The target is UPF0215 protein EYP68_07430 from a Thermoproteota archaeon, possibly a single domain of it: MKEYIRLLAIDDSPFRRNYDENTFLVGLTFRGMILERADKVAITVDGEDAQRGIMRLYELGGREANLILLHGTTFGGFNIVNITALWRQTKVPIAAFLEKPPRGDVVLRALDRLFPRKIHVFLSNPGYEEFNTPKGTLYCAHVGISGNEVQELISKYSIESKLPEPIRMAHIIAGLLGRE

The starting binder is a nanobody of 125 residues: QVQLVESGGGSVQAGGSLRLSCVASGDTSKILVMGWFRQAPGKEREGVAALITFINLTYYADSVKGRFTVSLDNAKNTVYLQMNSLKPEDTALYYCAASRNVWFTWEDEKYYNYWGQGTQVTVSA

In silico complex, binder last:
């Protein structure tokens, strides 16, 4: 792994179900631990444009990211990203993190009731692998990067929580955009 | 720990029907997928049909589409394979399989955690 890596960390903003038609993806571009820029793009709540939004954030960062970090694979409700397709499109490794055990059964039950045409996209994602951290178990679905490399990333960048700091910071800033 | 027991195999003439059953017992609360595989003499084991246990989503091999139906009775923890219009090519040992994961390729046996012993189906010309 390079001495420093260029990271794009992405999370979505909170939204009010039944009121908001759109929310934001927030993209933070890092050189190692140094935040270099923050960008946002609108996505549709329960829409199909989150992958395009991630591509836009990658472009706004100058296409320099060597690794894209996501907070899960569902954004703005049921705007679902296929991380394998995103990897093929960008040629950039993708790592999607969750702090709690993934509840694929819960998501599938909701999709079957509300958005059954999206089930195939959800099921096309790789499963989450478990990683141990001093602060507990972290879950990661990844493509284009090995499990050992994910462990190295966690060891270097997870400081205040189980989540790598770039994702933790993206979550904080995305939360700011959702405040009234 | 989960045990799977198949039944309903037997001999039938081409064009006939059979219904296979697979009863799941033990810690079945975490089973998310149930499926059927078959192995003909001299061939690799192949996926036949599968279903996701908690939504109405089923999968079939092209060779059996329209002839076979997989279904689940949650109350009995039993998956069925209704096999109609049987052909001599359907002759095989049929296995029930179960998985605790939903992220998978349904026909790839490595994603299945639990396996039954198999039940023989023989279709005569």
């Amino acid at each position: 792994m390079k001495e420093y890596i260029r990271l794009l960390a992405i999370d979505d903003s909170p939204f009010r179900r039944n009121y908001d038609e759109n929310t934001f993806l927030v993209g933070l571009t890092f050189r190692g631990m140094i935040l270099e820029r923050a960008d946002k793009v609108a996505i549709t709540v329960d829409g199909e444009d989150a992958q395009r939004g991630i591509m836009r954030l990658y472009e706004l960062g100058g296409r320099e990211a060597n690794l894209i970090l996501l907070h899960g694979t569902t954004f703005g409700g049921f705007n679902i990203v296929n991380i394998t397709a995103l990897w093929r499109q960008t040629k950039v490794p993708i790592a999607a993190f969750l702090e709690k055990p993934p509840r694929g059964d819960v998501v599938l039950r909701a999709l079957d009731r509300l958005f059954p045409r999206k089930i195939h996209v959800f099921l096309s994602n790789p499963g989450y692998e478990e990683f141990n951290t001093p602060k507990g178990t972290l879950y990661c679905a990844h493509v284009g990067i090995s499990g050992n490399e994910v462990q190295e990333l966690i060891s270097k960048y997870s400081i205040e929580s189980k989540l790598p700091e770039p994702i933790r910071m993206a979550h904080i800033i995305a939360g700011l955009l959702g405040r009234e | 720990q989960v045990q799977l027991v198949e039944s309903g195999g037997g001999s039938v003439q081409a064009g006939g029907s059979l219904r296979l059953s697979c009863v799941a017992s033990g810690d079945t609360s975490k089973i998310l997928v149930m499926g059927w595989f078959r192995q003909a003499p001299g061939k690799e084991r192949e996926g036949v049909a599968a279903l996701i246990t908690f939504i109405n989503l089923t999968y079939y091999a092209d060779s059996v589409k329209g002839r076979f139906t997989v279904s689940l009775d949650n109350a009995k923890n039993t998956v069925y394979l209704q096999m109609n219009s049987l052909k001599p090519e359907d002759t095989a040992l049929y296995y029930c399989a179960a998985s605790r994961n939903v992220w998978f390729t349904w026909e790839d046996e490595k994603y299945y955690n639990y396996w039954g012993q198999g039940t023989q189906v023989t279709v005569s010309a």

The site combines helical target residues between Gly104 and Ser124, loop residues including Pro102 and Asn125 to Tyr128, and the strand residues Glu129, Glu130 and Tyr139. Numbering runs sequentially along each chain, without an antibody scheme. All structures and binding effects here are computed estimates that await experimental confirmation. Each step is compared with the reference, the best design so far, which at first is the starting binder.

Problem. How is the thermodynamic favourability of binding affected by histidine in place of the binder's Phe54?

Solution. It is predicted to go down, so the reference stands. Phe54, in CDR2, rests against the target's helical residues Asp105, Leu108 and Arg109, whereas histidine cannot be placed reliably. A smaller, more polar ring may cover this surface less well.

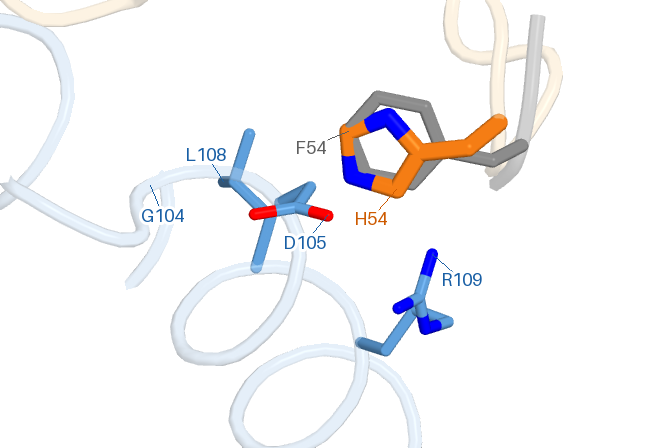
Histidine in place of Phe54, with the old side chain gray, the new one orange, and the target's Gly104, Asp105, Leu108 and Arg109 blue. Each close-up shows one of several predicted models, with close polar atoms joined by dashes; a bond that most other predictions lack is treated as absent in the text.

Problem. Should leucine in place of the binder's Ile31 be considered a gain-of-binding mutation?

Solution. No, the predicted effect is neutral, and Ile31 stays. This CDR1 residue has no lasting contact with the target, and the position of the leucine is uncertain. There seems to be little at stake in the exchange.

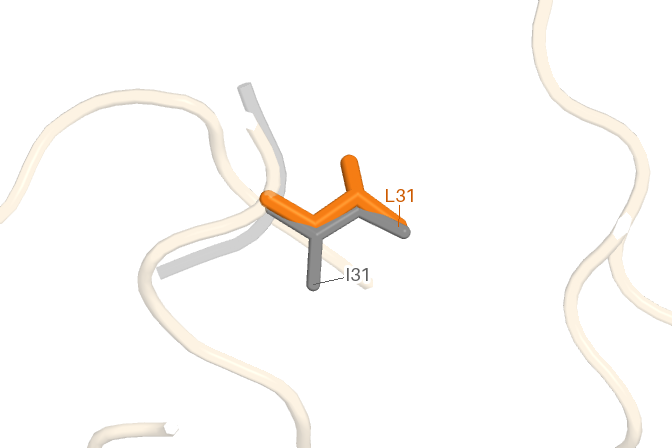
Leucine in place of Ile31, with no target residue near enough to be drawn.

Problem. Does serine in place of the binder's Thr105 enhance binding to the target?

Solution. No, computed binding is essentially unaltered, and the reference is unchanged. Neither residue at this CDR3 position keeps in touch with the target, so removing a methyl group apparently matters little.

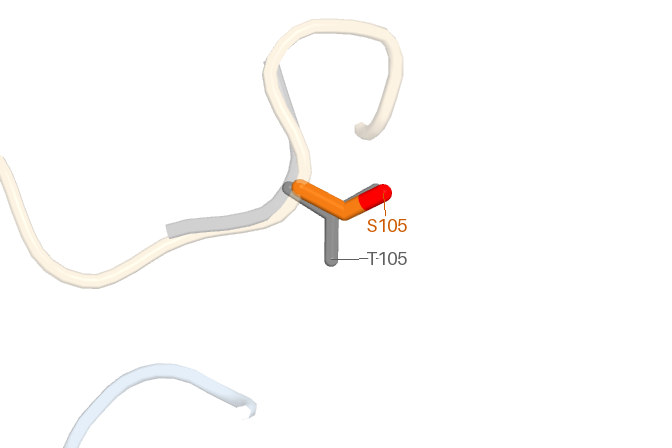
Serine in place of Thr105, with the old binder laid onto the new pose and no target residue close enough to show.

Problem. Suppose the binder has isoleucine in place of Tyr59 and glycine in place of Thr105. Does it become a poorer binder?

Solution. No, it is predicted to be a far better one, and it becomes the reference. In CDR2, Ile59 only grazes the target's Leu123, as the tyrosine does. In CDR3, Gly105 makes a faint new contact with the target's Gly127. More happens elsewhere: the binder's Ile52 settles against the target's Leu108, its Val102 meets the target's Asp105, and its Lys110 forms a salt bridge with the target's Glu129. Glycine's backbone freedom may let CDR3 seat itself better, but we cannot divide the credit between the mutations.

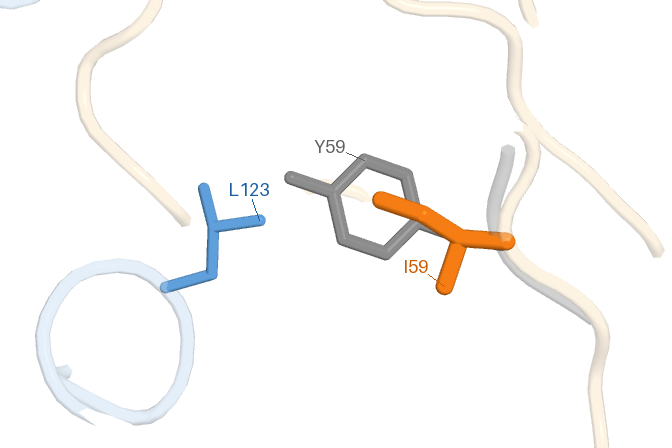
Isoleucine in place of Tyr59 beside the target's Leu123, with the old binder laid onto the new pose.

Problem. Think about arginine in place of the binder's Ile55. Is it worth it?

Solution. Probably not; binding is predicted to fall steeply, and Ile55 stays. This CDR2 isoleucine lies against the target's Asp112. Arginine could in principle pair with that aspartate, yet it finds no dependable pose. An acidic neighbour does not necessarily call for a positive charge, and a compact nonpolar shape may matter more here.

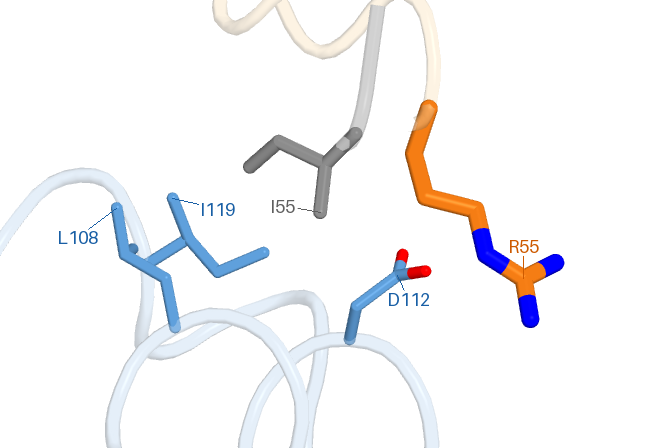
Arginine in place of Ile55, near the target's Leu108, Asp112 and Ile119.

Problem. Give me a call on lysine in place of the binder's Leu32: keep, cut, or indifferent?

Solution. Cut; modelled binding worsens. In this reference, Leu32 of CDR1 sits snugly against the target's Asp105, while lysine only brushes it. The likely cost is that packing is surrendered with no salt bridge in return.

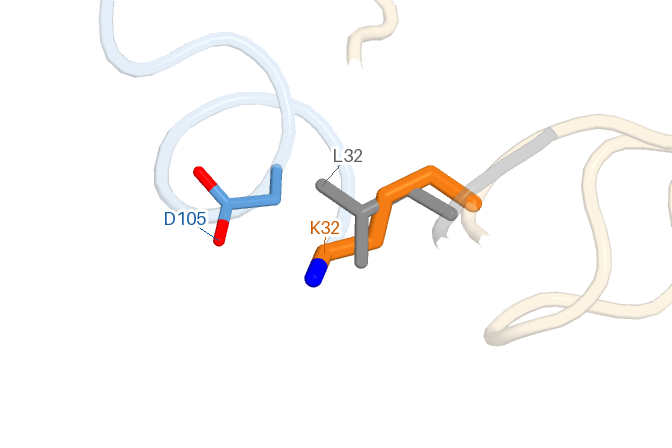
Lysine in place of Leu32, beside the target's Asp105.

Problem. What happens to the favourability of binding with asparagine in place of the binder's Phe54?

Solution. It goes down sharply in the prediction, so Phe54 remains. The phenyl ring covers the target's Asp105, Leu108 and Arg109, and asparagine has no well-defined placement. Together with histidine, this suggests that smaller polar side chains suit the patch poorly.

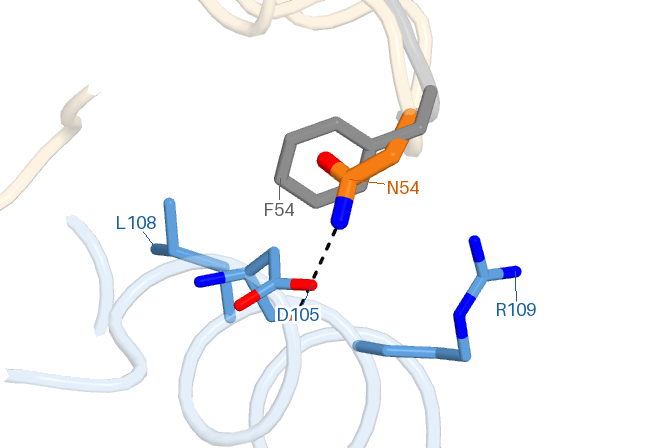
Asparagine in place of Phe54, near the target's Asp105, Leu108 and Arg109.

Problem. Should a binder with threonine in place of Leu57 and glutamine in place of Tyr111 count as a gain-of-binding variant?

Solution. No, it is expected to lose binding, and the pair is set aside. In CDR2, Leu57 skims the target's Ile119 and Leu123, and threonine skims Asp112 and Ile119. In CDR3, Tyr111 lies on the target's Gly127 and Tyr128 and hydrogen bonds to the Gly127 backbone, while glutamine here holds no stable contact. The binder's Gly105 gains a backbone hydrogen bond with the target's Asn125, but its Ile52 leaves the target's Leu108. The losses plausibly outweigh the gain, though neither mutation can be blamed alone.

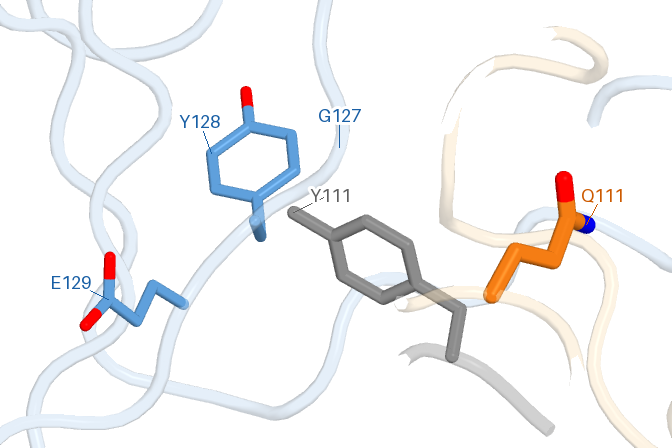
Glutamine in place of Tyr111, near the target's Gly127, Tyr128 and Glu129.

Problem. Does asparagine in place of the binder's Ile55 enhance binding?

Solution. No, it greatly reduces predicted binding, and the reference holds. Isoleucine's contact with the target's Asp112 gives way to an uncertain pose. Asparagine is close to isoleucine in size, which suggests that nonpolar character and shape both count.

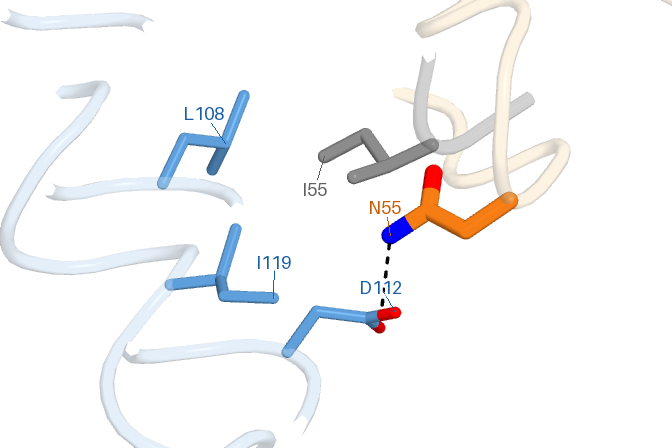
Asparagine in place of Ile55, near the target's Leu108, Asp112 and Ile119.

Problem. Suppose the binder carries threonine in place of Leu57 and glycine in place of Phe104. Is it a poorer binder?

Solution. No, it is modelled as a better one, and it is our new reference. Thr57 keeps a light touch on the target's Ile119 but lets go of Leu123. Phe104, in CDR3, presses on the target's Gly104 and Phe122, whereas its replacement merely grazes Asn125 and Gly127. The binder's Ile59 now nestles against the target's Leu123, while its Ile52 loses the target's Leu108. These contacts do not readily explain a gain. Removing a bulky ring may let CDR3 relax, but neither mutation is tested alone.

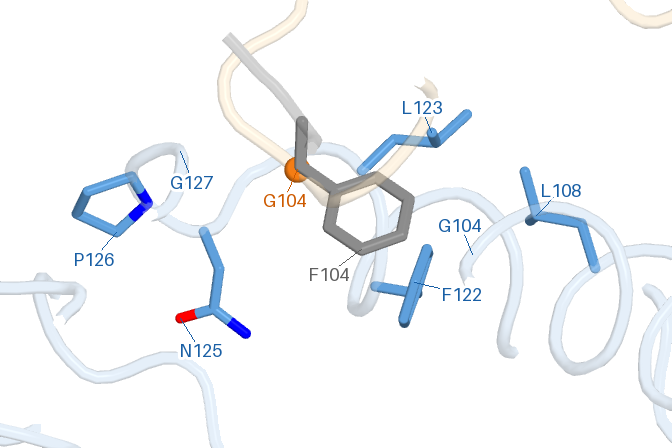
Glycine in place of the binder's Phe104, among target residues including Gly104, Phe122, Asn125 and Gly127.

Problem. Consider leucine in place of the binder's Phe54. Is that worth doing?

Solution. Probably not; a large fall in binding is predicted, and we retain Phe54. Leucine still reaches the target's Asp105 and Arg109 but misses Leu108, and the binder's Lys110 loses its packing against the target's Glu129. Being hydrophobic appears insufficient: the position seems to need the breadth of the phenyl ring.

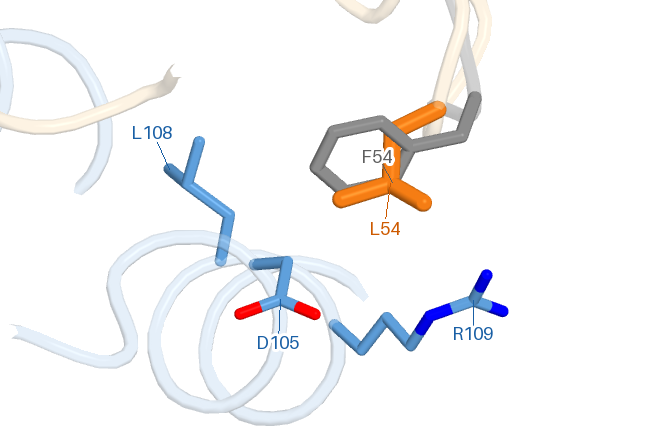
Leucine in place of Phe54, near the target's Asp105, Leu108 and Arg109.

Problem. What is your call on a binder with leucine in place of both Phe54 and Trp103: keep, cut, or indifferent?

Solution. Cut; computed binding worsens greatly. Leu54 again misses the target's Leu108. Trp103, in CDR3, spreads across the target's Leu98, Pro102, Arg103, Gly104, Phe122 and Tyr128, of which leucine retains only Pro102. The broad indole looks valuable, but Leu54 is already very costly alone, so the separate price of losing Trp103 is unknown.

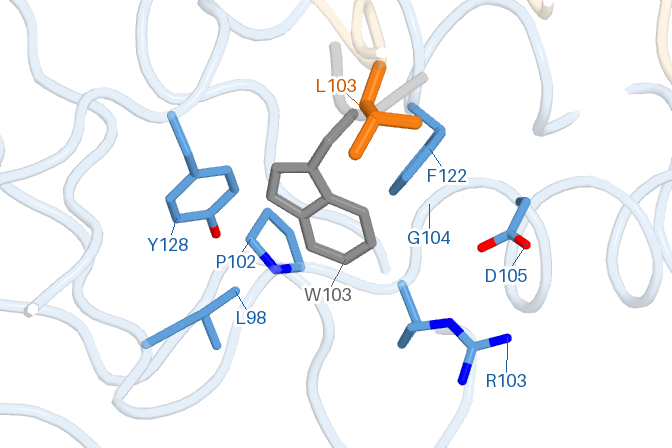
Leucine in place of Trp103, among target residues including Leu98, Pro102, Phe122 and Tyr128.

Problem. How does the favourability of binding respond when the binder has valine in place of Ile55 and asparagine in place of Thr57?

Solution. It is predicted to go down, and neither mutation is adopted. Ile55 now spans the target's Leu108, Asp112 and Ile119, while the shorter valine reaches only Asp112. Asn57 sits more closely on the target's Ile119 than threonine does, and the binder's Leu32 and Ile59 gain packing against the target's Asp105 and His120, respectively. These additions apparently fail to repay the lost hydrophobic contact.

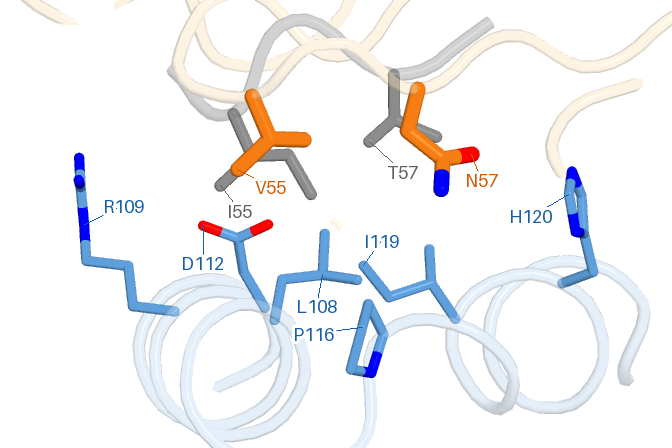
Valine in place of Ile55 and asparagine in place of Thr57, near target residues including Leu108, Asp112, Ile119 and His120.

Problem. Is valine in place of the binder's Ile55, on its own, a gain-of-binding mutation?

Solution. No, it loses a great deal of predicted binding, so Ile55 stays. Valine contacts the target's Arg109 and Asp112 but gives up the hydrophobic Leu108 and Ile119, and the binder's Lys110 no longer rests on the target's Glu129. Even one carbon of reach seems to matter. The comparison also suggests that Asn57 cushions the loss in the previous step.

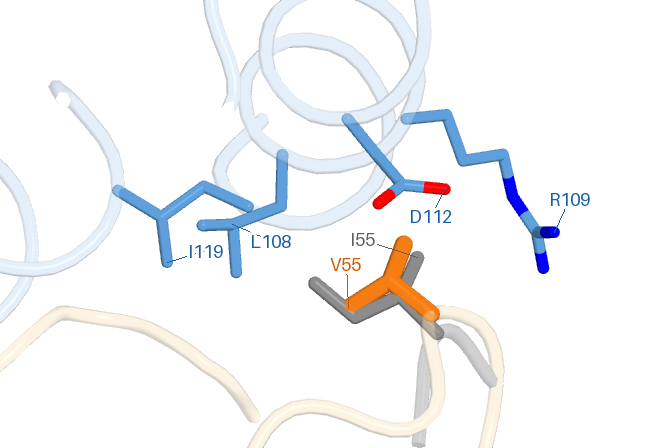
Valine in place of Ile55, near the target's Leu108, Arg109, Asp112 and Ile119.

Problem. In the present reference, does lysine in place of the binder's Leu32 enhance binding?

Solution. Yes, it enhances predicted binding, and this design becomes the reference. Leucine and lysine alike now only brush the target's Asp105, so the lysine has no close packing to forfeit, which may explain the reversal. The gains lie elsewhere: the binder's Ile59 meets the target's His120, its Trp103 hydrogen bonds to the backbone of the target's Pro102, and its Trp106 bonds backbone to backbone with the target's Leu123. How lysine encourages these is unclear from its own contacts.

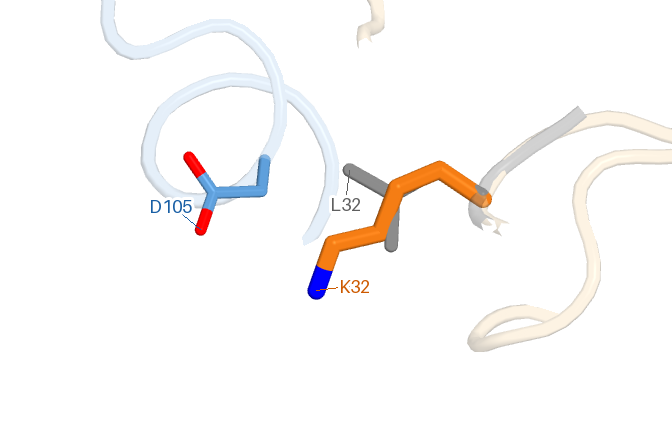
Lysine in place of Leu32, shown with the target's Asp105.

Problem. Suppose we put lysine in place of the binder's Ile55. Do we get a poorer binder?

Solution. Yes, a far poorer one is predicted, and the reference stands. Isoleucine fits against the target's Leu108, Arg109 and Asp112, while lysine cannot be positioned with confidence. As with arginine, a long charged chain seems a poor substitute for nonpolar packing on this helix.

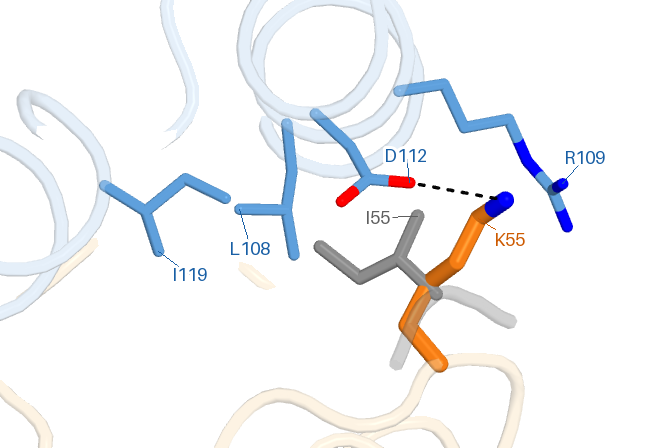
Lysine in place of Ile55, near the target's Leu108, Arg109, Asp112 and Ile119.

Problem. Think about glutamine in place of the binder's Tyr111, this time alone. Is it worth it?

Solution. Probably, yes. A gain in binding is predicted, and the mutation joins the reference. Both residues lie against the target's Gly127, but tyrosine hydrogen bonds to the backbone of Gly127 and glutamine to that of Tyr128. The binder's Val102 also gains contact with the target's Asp105, although its Asp108 comes close to the like-charged Glu129 of the target. Glutamine has no such foothold when paired earlier with Thr57, so its value probably depends on the mutations around it.

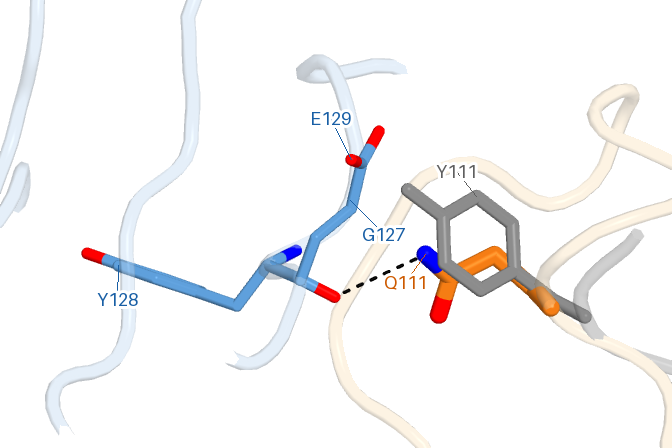
Glutamine in place of Tyr111, shown with the target's Gly127, Tyr128 and Glu129.

This reference is the best design overall, carrying Lys32, Thr57, Ile59, Gly104, Gly105 and Gln111. Its interface is modelled with confidence, and it is predicted to bind far better than the start. Its sequence is: QVQLVESGGGSVQAGGSLRLSCVASGDTSKIKVMGWFRQAPGKEREGVAALITFINTTIYADSVKGRFTVSLDNAKNTVYLQMNSLKPEDTALYYCAASRNVWGGWEDEKQYNYWGQGTQVTVSA

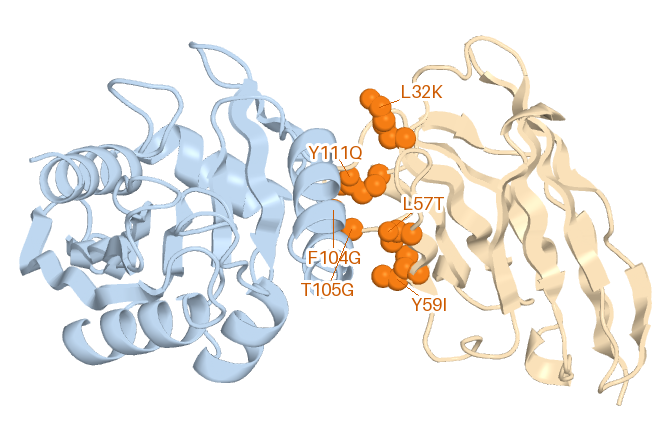
The whole final complex, with the target pale blue, the binder pale orange, and side chains that differ from the start as orange spheres.

What, then, does this target want? On its helical surface, the predictions favour nonpolar side chains from CDR2: the full phenyl ring of Phe54 over the target's Asp105, Leu108 and Arg109, and the reach of Ile55 across the target's Leu108, Arg109 and Asp112. The binder's Ile52 and Ile59 add cover for the target's Leu123.

In CDR3, the favoured design sets Val102 against the target's Gly104, Asp105 and Leu108, and the large aromatic Trp103 among the target's Pro102, Tyr128, Glu130 and Tyr139. The binder's Trp103, Gly105, Trp106 and Gln111 hydrogen bond to the target's backbone, and its Lys110 supplies a positive partner for the target's Glu129. Glycines at binder positions 104 and 105 may permit this fit, though each arrives with another mutation.

The predictions argue against smaller or polar residues at binder position 54, and against shorter, polar or charged ones at 55, despite the nearby aspartate. They favour the binder's Lys32 and Gln111 only in the later designs, so a rejected mutation can deserve another look once the interface around it has changed.